A phenylalanine juts from a helix of the target, a HAD-IB family hydrolase from Campylobacter. Its ring lies in a patch of tyrosines and leucines bordered by charged side chains, and a nanobody is modelled against this patch. Every structure and every effect on binding described here is predicted by computation, not measured.

Target: MQSEIYAFFDFCETITNFQTLEAFLPIIKNCNPNYSEENNFKRRKEYSELDLQYPTYEVLIDCPIHKVKHKAKEFIYDRVLKNINNNILNKLFWHQDQGHIVAIVSGGLSIYIDEFANLYDIKHVVAVDLECQAGVFTGNIDGIHTMQERKLYKLSQIFDIRNIDLENSYAYSDCVSDIPLLSFVGNPYVVECGKDVRWAKLLNFNIIKGN

Starting nanobody: EVQLQASGGGLVQAGGSLRLSCAASGRTSYMILMAWFRQAPGKEREFVTAIGIDGSDTSYTDSVKGRFTISRDNAKNTVYLEMNSLKPEDTAVYYCATSPNLYDDTRYRPEGYNYWGQGTQVTVSS

Structure prediction before any mutation:
């Protein structure tokens, strides 16, 4: 059984210099032709009265898939490609040049991260998938939320861990909630983005500047 | 790795036209932004124009605006510069360059670009 060197990258404030989900959701609110504050108020009341789990992404409720895909491509070109951490992108390219398997592991939405991955020939994206029915989004997540320790769980569902050379593999992230991912590999890197990185130094993680 | 080969330069009379081409080979992720710069004798390399990968994010230096048009053909990994109403002050070696992202702050400076072609000479006689 042959193991491979992997390089796992968080997206927000790791590859990019900003929180992409916080920037993307308002764009969807503005383009969703079925977005209605009145309907949202009624729906919140109905779900509360029936003790139902409210959808995670209200702005996506009943939004046509094609409109979100269009906005995802625009978002990548207009915002993401202009706000990349250069040093991290260079590391990603170095991993590709070495034949390492590069994967994005993110709490952001796969619908826009996939557009980025296509541009940079990144074969693997482990991110939040959206539930859809009859050509629209429901506002619910499809499957497991890709956050914190759940990143490792979702990663283990997609990759056979026996094929990963963990000691020689890499992980890049900016936040303490990714300690499980960073501890998973022998070469953890924490991106210094103006936040306190003393936790990373205590855990003997490498520190890298974004730019 | 990206290799860039610029061509299409030459000698032309003032008011004339030329079309430059820059063929790129290698990974398209390094060609997210493509640009033309020029360098006249005794002067520093200066920005002329740039275009993003989707063909719609174009920038022009003021002295060429309305006269020069940048375009790209992603199937051929080639960027073009249509130069019309050429003036003697357009005389320079024209260089194509690429960047792996759309950096707004540095796209107008040579330091924003990772790969460079050898250049092609454009000479505009009066």
């Amino acid at each position: 059984m042959q193991s491979e060197i992997y390089a796992f990258f968080d997206f927000c404030e790791t590859i990019t210099n900003f929180q992409t989900l916080e920037a993307f959701l308002p764009i969807i609110k503005n383009c969703n032709p079925n977005y209605s504050e009145e309907n949202n108020f009624k729906r919140r009341k109905e779900y509360s009265e029936l003790d139902l789990q409210y959808p995670t992404y209200e702005v996506l409720i009943d939004c046509p898939i094609h409109k979100v895909k269009h906005k995802a491509k625009e978002f990548i070109y207009d915002r993401v490609l202009k706000n990349i951490n250069n040093n991290i992108l260079n590391k990603l390219f170095w991993h590709q040049d070495q034949g390492h398997i590069v994967a994005i592991v993110s709490g952001g939405l796969s619908i826009y991260i996939d557009e980025f991955a296509n541009l940079y020939d990144i074969k693997h994206v482990v991110a939040v998938d959206l539930e859809c029915q009859a050509g629209v989004f429901t506002g619910n997540i499809d499957g497991i939320h890709t956050m914190q320790e759940r990143k490792l769980y979702k990663l283990s569902q997609i990759f056979d861990i026996r094929n990963i050379d963990l000691e020689n593999s890499y992980a890049y992230s900016d936040c303490v909630s990714d300690i499980p991912l960073l501890s998973f590999v022998g070469n953890p890197y924490v991106v210094e983005c103006g936040k306190d990185v003393r936790w990373a130094k205590l855990l003997n993680f490498n520190i890298i500047k974004g730019n | 790795e990206v290799q860039l080969q610029a061509s299409g330069g030459g000698l032309v009379q003032a008011g004339g036209s030329l079309r430059l081409s820059c063929a790129a080979s290698g990974r398209t992720s390094y060609m997210i932004l493509m640009a033309w710069f020029r360098q006249a004798p005794g002067k520093e390399r200066e920005f002329v124009t740039a275009i993003g990968i989707d063909g719609s994010d174009t920038s022009y230096t003021d002295s060429v605006k309305g006269r020069f048009t940048i375009s790209r053909d992603n199937a051929k990994n080639t960027v073009y510069l249509e130069m019309n109403s050429l003036k003697p002050e357009d005389t320079a070696v024209y260089y194509c360059a690429t960047s792996p992202n759309l950096y707004d702050d540095t796209r107008y400076r040579p330091e924003g670009y990772n790969y460079w072609g050898q250049g092609t000479q454009v000479t505009v006689s009066s």

Residues are numbered sequentially along each chain, without an antibody scheme. The nanobody's CDR1 loop lies by the target's F93 and Y120, CDR2 meets Y77 and K82, and CDR3 reaches across from L81 to F93. Each mutant is compared with the reference, the best design so far, which at first is the starting nanobody. All replacements are in the binder.

## Mutant 1: positions 30 and 53

Y30->N and I53->E bring polar groups into CDR1 and CDR2. Y30 rests on the target's F93 and hydrogen-bonds to D97, while I53 lies against its Y77. Predicted binding is greatly reduced, and the mutant has no reliable placement on the target. Both aromatic partners probably lose nonpolar cover, though either replacement could be responsible.

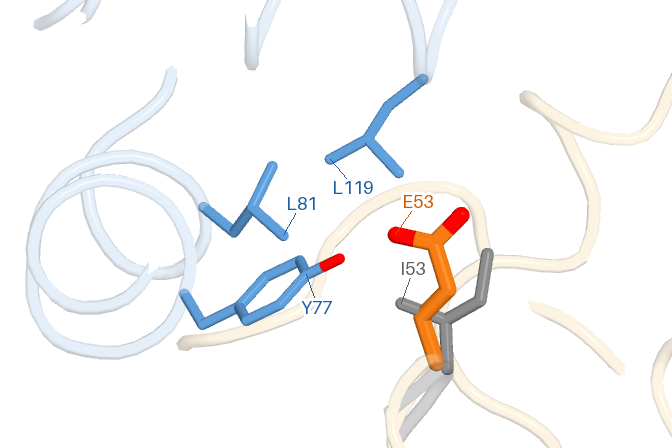
I53->E near the target's Y77, L81 and L119, overlaid on the reference pose, with the old side chain gray, the new one orange and target residues blue. These views use one predicted model apiece and draw its polar contacts as dashes; only those that persist from model to model count as bonds in the text.

## Mutant 2: position 29

S29->A removes a hydroxyl from a CDR1 residue touching the target's Y120. Predicted binding is essentially unchanged, so the reference keeps serine. A29 contacts F93 as well as Y120, and the binder's Y103 picks up contacts with the target's K82 and I84. The hydroxyl seems dispensable, but the added contacts bring no clear benefit.

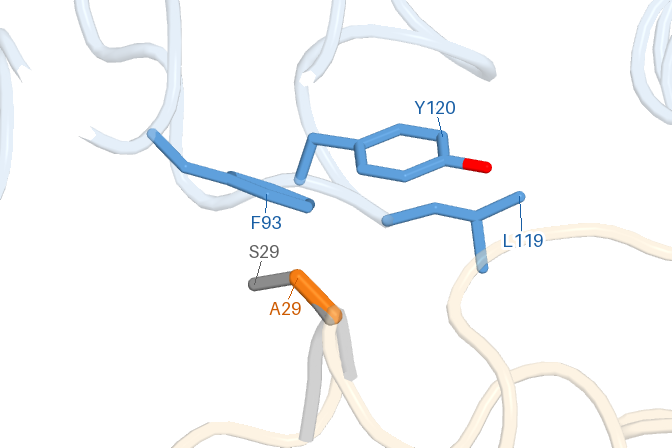
S29->A beside the target's F93, L119 and Y120.

## Mutant 3: positions 30, 100 and 102

Y30->R, P100->E and L102->D introduce charges. Y30 covers the target's F93. In CDR3, P100 sits against L89 and F93, and its backbone hydrogen-bonds to Y120. L102 touches the target's L81 and K82, with a main-chain hydrogen bond to L81.

The result is a large predicted loss, with no dependable model of the complex. Burying charges against nonpolar surface is costly, which may explain it, but the three effects cannot be separated.

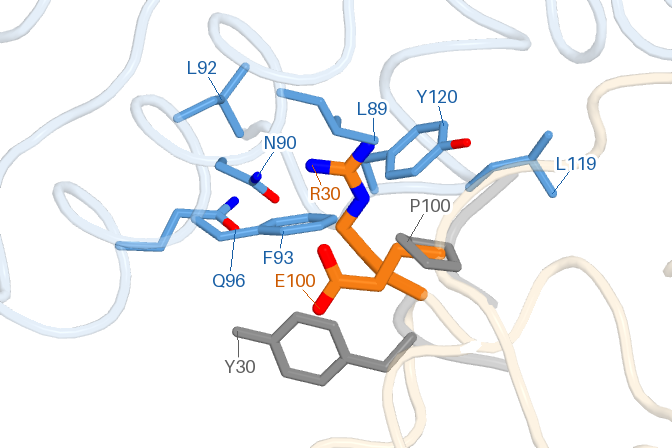
Y30->R and P100->E overlaid on the reference pose, near the target's L89, F93 and Y120.

## Mutant 4: positions 30, 32 and 57

Here Y30->W joins I32->K and D57->K. Y30 contacts the target's F93 and D97, I32 leans on Y120, and D57 in CDR2 forms a salt bridge with K82. Predicted binding falls sharply, and the binding mode becomes uncertain. A bulkier ring, a charge beside Y120 and a lysine facing another lysine are all plausible causes.

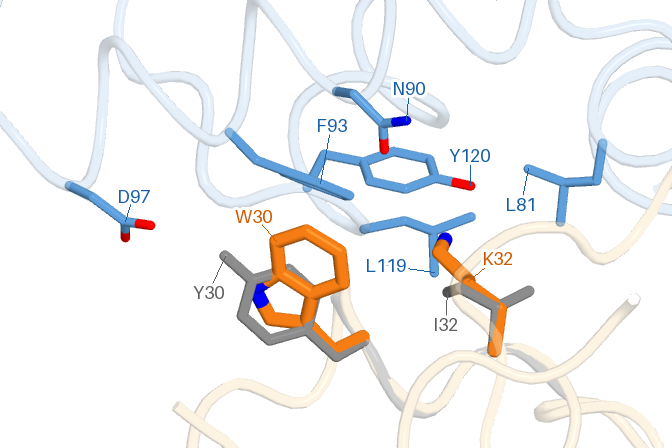
I32->K and Y30->W overlaid on the reference pose, by the target's F93, D97 and Y120.

## Mutant 5: position 57

D57->F exchanges the salt-bridge partner of the target's K82 for an aromatic ring. This alone brings a large predicted loss and leaves the complex poorly defined. The missing charge pair may contribute, but the large hydrophobic ring could also be unsuited to this polar spot.

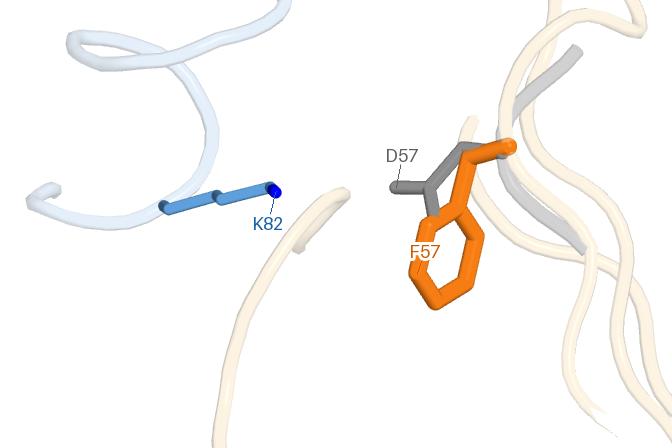
D57->F overlaid on the reference pose, next to the target's K82.

## Mutant 6: position 100

P100->L keeps a nonpolar side chain where proline meets the target's L89 and F93. Predicted binding is much reduced, and no trustworthy arrangement emerges. Hydrophobicity is apparently not enough. Proline's ring also restricts the backbone, and may hold CDR3 in a shape that leucine cannot maintain.

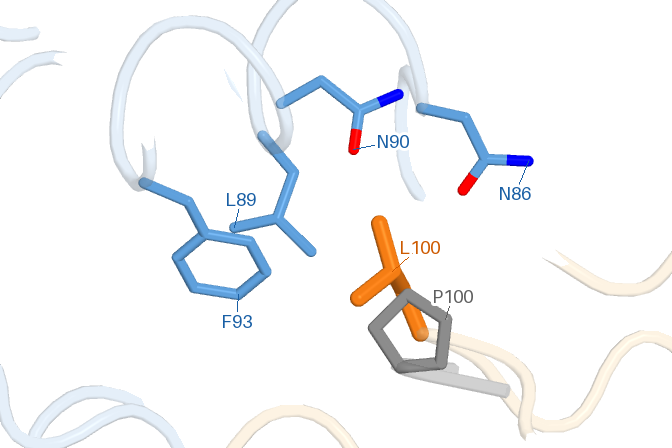
P100->L among the target's N86, L89, N90 and F93.

## Mutant 7: positions 54, 57 and 100

D54->N and D57->S neutralize CDR2 residues that contact the target's Y77 and K82, respectively. They come with P100->V, beside L89 and F93. The predicted loss is again large, and where the binder sits is unclear. Valine is close to proline in size but lacks its ring. That could matter, as could the missing charges.

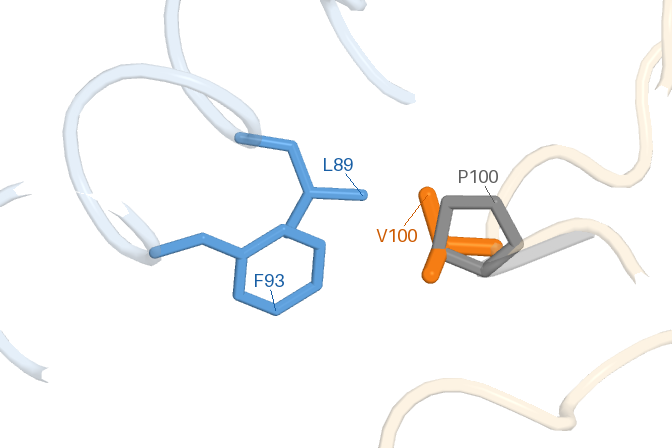
P100->V overlaid on the reference pose, against the target's L89 and F93.

## Mutant 8: positions 53, 57 and 102

I53->F, D57->F and L102->Q alter the residues facing the target's Y77, K82 and L81, respectively. Predicted binding drops steeply, without a credible docked structure. D57->F has a similar effect alone, so this mutant says little about the other two replacements.

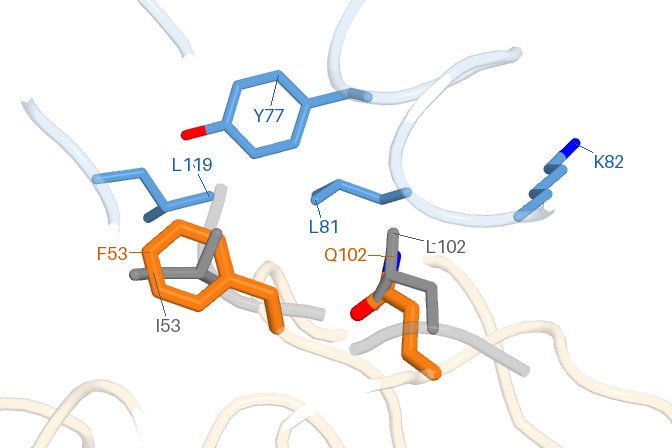
L102->Q and I53->F around the target's Y77, L81 and K82.

## Mutant 9: positions 29 and 104

S29->A returns, now with D104->E in CDR3. S29 touches the target's Y120, and D104 only grazes its K82. Predicted binding is improved, and this mutant becomes the reference.

E104 lies along K82 and forms a salt bridge with it. As in mutant 2, A29 reaches F93 and the binder's Y103 touches K82. Since S29->A is neutral alone, the glutamate is the likely source of the gain, its extra methylene bringing the charge within reach of the lysine.

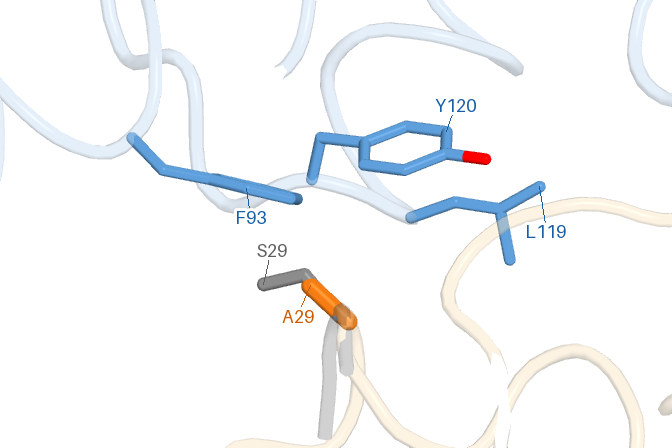
S29->A with the target's F93, L119 and Y120.

## Mutant 10: positions 30 and 54

Y30->I and D54->I place isoleucines where the reference touches the target's F93 and Y77. A large predicted loss follows. Both isoleucines keep those partners, and the binder's R27 gains a hydrogen bond to the F93 backbone. However, A29 leaves F93 and the binder's D57 loses its salt bridge to K82. The loops may be seated differently, though neither replacement can be singled out.

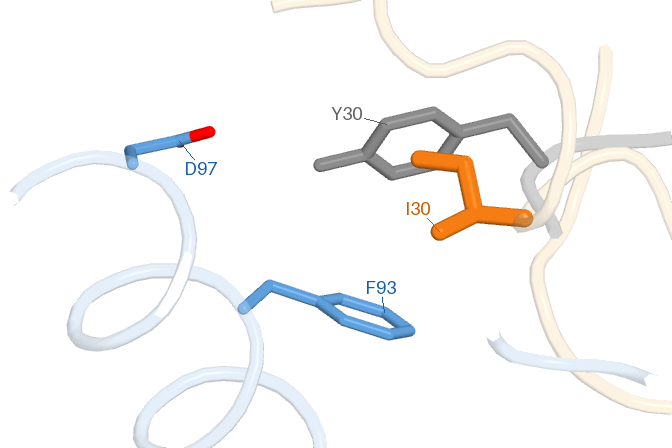
Y30->I near the target's F93 and D97.

## Mutant 11: position 102

L102->I swaps isomers at the residue that nestles against the target's L81 and K82 and pairs with the L81 backbone. Predicted binding is greatly reduced, and the model cannot settle on a placement. Isoleucine branches closer to the main chain, which might disturb the side-chain fit or the backbone hydrogen bond.

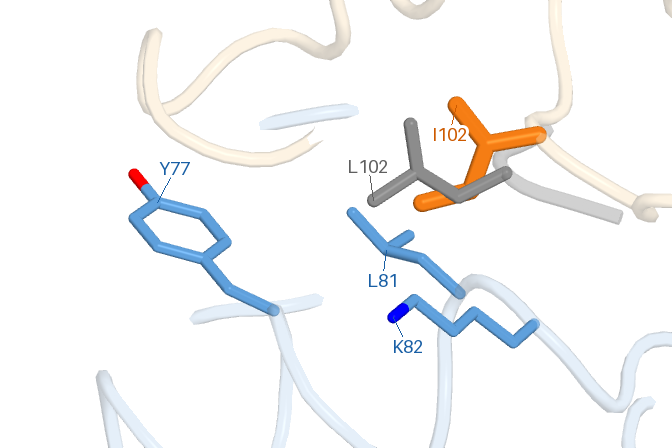
L102->I beside the target's Y77, L81 and K82.

## Mutant 12: positions 28, 30 and 100

T28->S, Y30->K and P100->F are made together. T28 has no lasting target contact, Y30 rests on F93, and P100 touches L89 and F93. Predicted binding is reduced.

S28 hydrogen-bonds to the target's D121, K30 moves to L119, and R27 meets F93. F100 contacts F93 and Y120 but not L89. The binder's A29 loses F93, while D57 and L102 lose K82. This looks like a shifted interface whose new contacts fail to repay the old ones.

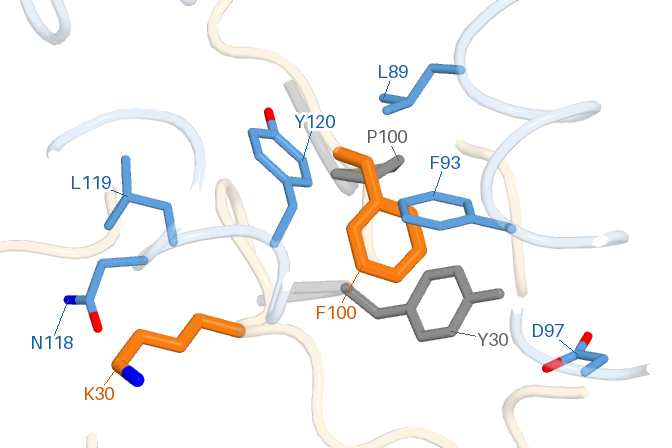
P100->F and Y30->K among the target's L89, F93, L119 and Y120.

## Mutant 13: position 100

P100->G removes the ring that lies against the target's L89 and F93. The outcome is a predicted loss, though a smaller one than with leucine. G100 keeps the backbone hydrogen bond to Y120, and the binder's Y30 regains its bond to D97, but the nonpolar contacts at position 100 vanish. Proline probably contributes both a close fit and a stiff loop.

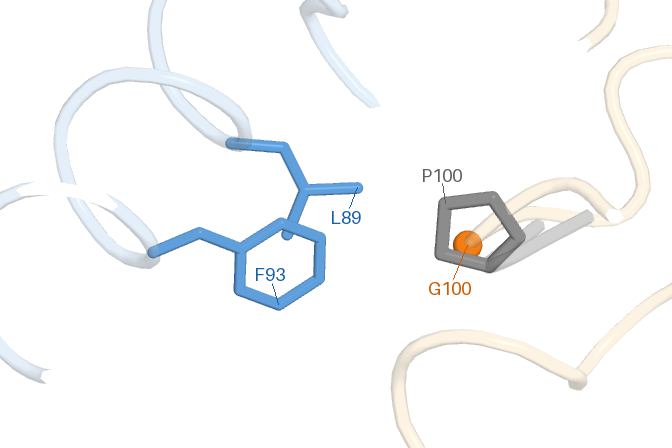
P100->G facing the target's L89 and F93.

## Mutant 14: position 103

Y103->I changes a CDR3 residue that contacts the target's K82, I84 and N86 and hydrogen-bonds to the backbone of the latter two. There is a predicted gain, and the replacement enters the reference.

I103 merely brushes that region. The binder's N101 now touches I84, and R27 switches its salt bridge from the target's D97 to D121. The contacts at position 103 do not explain the gain. Perhaps a smaller side chain lets the loops settle more comfortably.

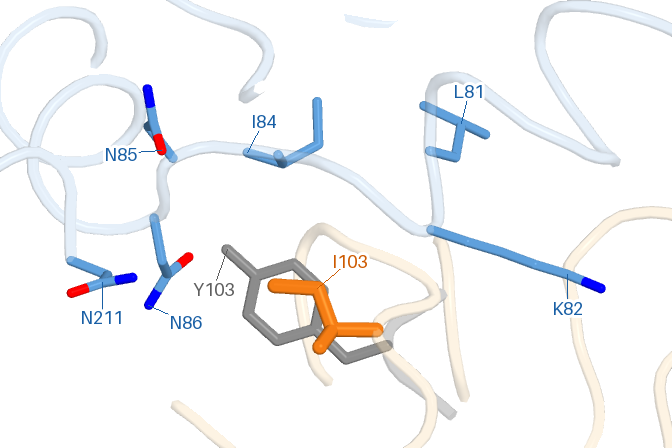
Y103->I near the target's L81, K82, I84 and N86.

## Mutant 15: position 30

Y30->T puts a small, branched side chain in place of the ring lying on the target's F93. Predicted binding is much reduced. T30 still touches F93, but A29 no longer does. The binder's R27 abandons the target's Y120 and D121 for D97, and N114 gains a hydrogen bond to N90. This single replacement suggests that the tyrosine helps position the rest of CDR1.

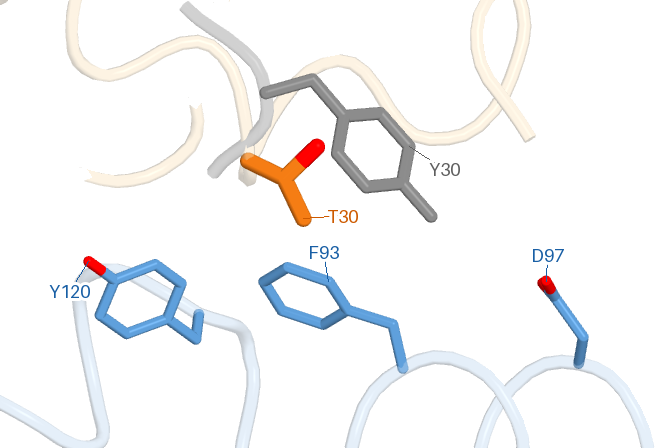
Y30->T with the target's F93, D97 and Y120.

## Mutant 16: positions 30 and 32

Y30->S and I32->Y move the tyrosine along CDR1. In the reference, these positions contact the target's F93 and Y120, respectively. The predicted loss is large, and the complex has no well-supported structure. A ring at position 32 apparently cannot stand in for the one at 30, and may itself crowd Y120.

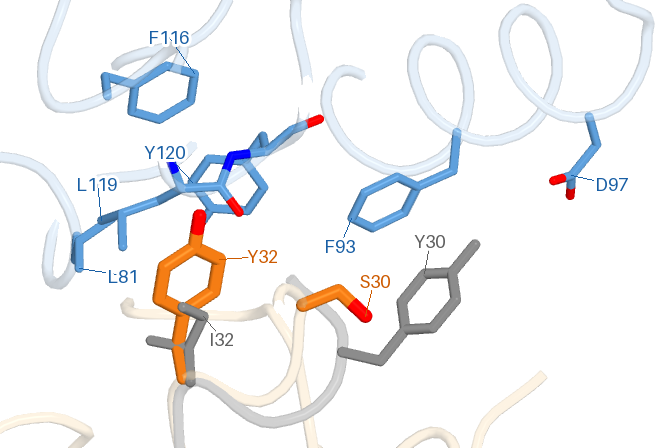
I32->Y and Y30->S overlaid on the reference pose, near the target's F93, L119 and Y120.

## Mutant 17: positions 28, 103 and 114

T28->S, I103->N and N114->T change lightly engaged residues. T28 has no persistent contact, I103 skims the target around I84, and N114 grazes its N90. Predicted binding is improved, and all three are carried forward.

N103 rests on I84 and hydrogen-bonds to the backbone of N83 and I84, while S28 and T114 make no steady contact. A compact amide suits the exposed backbone of this target loop, making N103 the likeliest contributor, although it is not tested alone. The binder's D57 loses its salt bridge to K82, so that pair seems dispensable here.

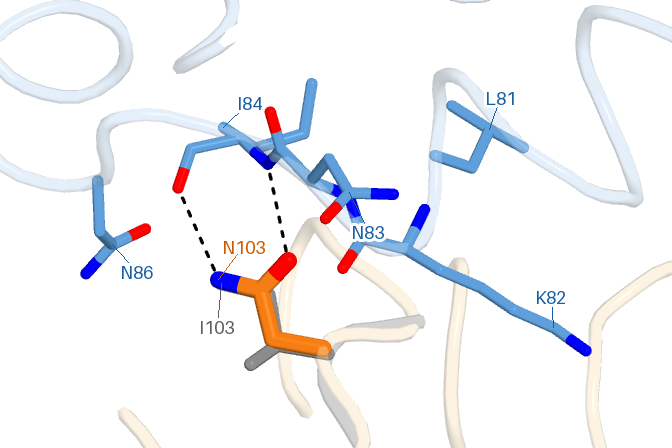
I103->N beside the target's K82, N83, I84 and N86.

## Mutant 18: positions 27 and 104

R27->H and E104->R replace charged residues in CDR1 and CDR3. R27 hydrogen-bonds to the target's Q96 and the Y120 backbone and forms a salt bridge with D121, while E104 pairs with K82. Predicted binding is reduced. H27 makes only glancing contact with L119 and D121, and R104 brings a positive charge close to K82. Both plausibly contribute, in unknown shares.

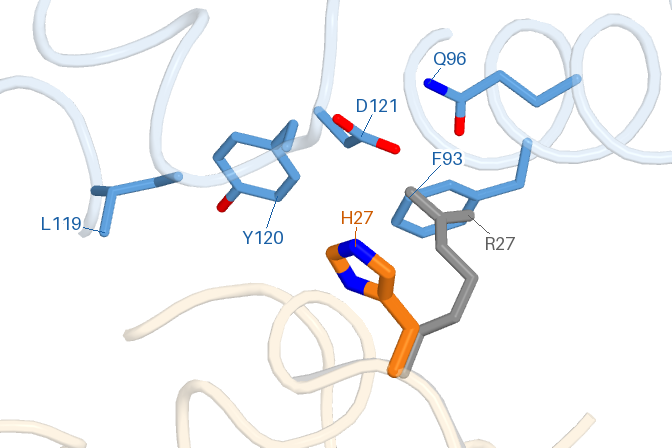
R27->H near the target's Q96, Y120 and D121.

## What the target asks of a binder

The best design is mutant 17, which differs from the start by T28->S, S29->A, Y103->N, D104->E and N114->T. Its predicted binding is greatly improved over the start, and its interface is modelled with confidence.

Final nanobody: EVQLQASGGGLVQAGGSLRLSCAASGRSAYMILMAWFRQAPGKEREFVTAIGIDGSDTSYTDSVKGRFTISRDNAKNTVYLEMNSLKPEDTAVYYCATSPNLNEDTRYRPEGYTYWGQGTQVTVSS

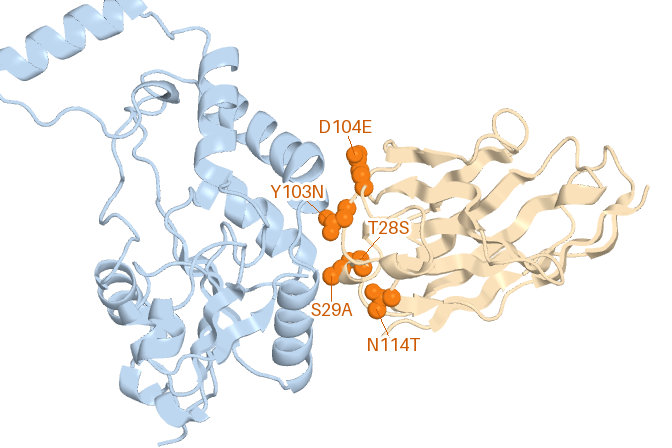
The final complex, with the target pale blue, the binder pale orange and side chains that differ from the start as orange spheres.

The predictions favor keeping a closely fitted nonpolar core: the binder's Y30 on F93, P100 against L89 and F93, and L102 against L81 and K82. Single replacements at each of these positions reduce predicted binding, even leucine to isoleucine. I32 on the target's Y120, and I53 and D54 on its Y77, are also retained, though they are only tested in combinations. Serine and alanine both serve at position 29.

Around that core, the predictions favor polar side chains of the right reach: glutamate at 104 for the target's K82, arginine at 27 for Q96 and D121, and probably a compact asparagine at 103 for the backbone of N83 and I84. They argue against charges in the core, a positive side chain facing K82, phenylalanine at 57, and giving up the tyrosine at 30 or the proline at 100.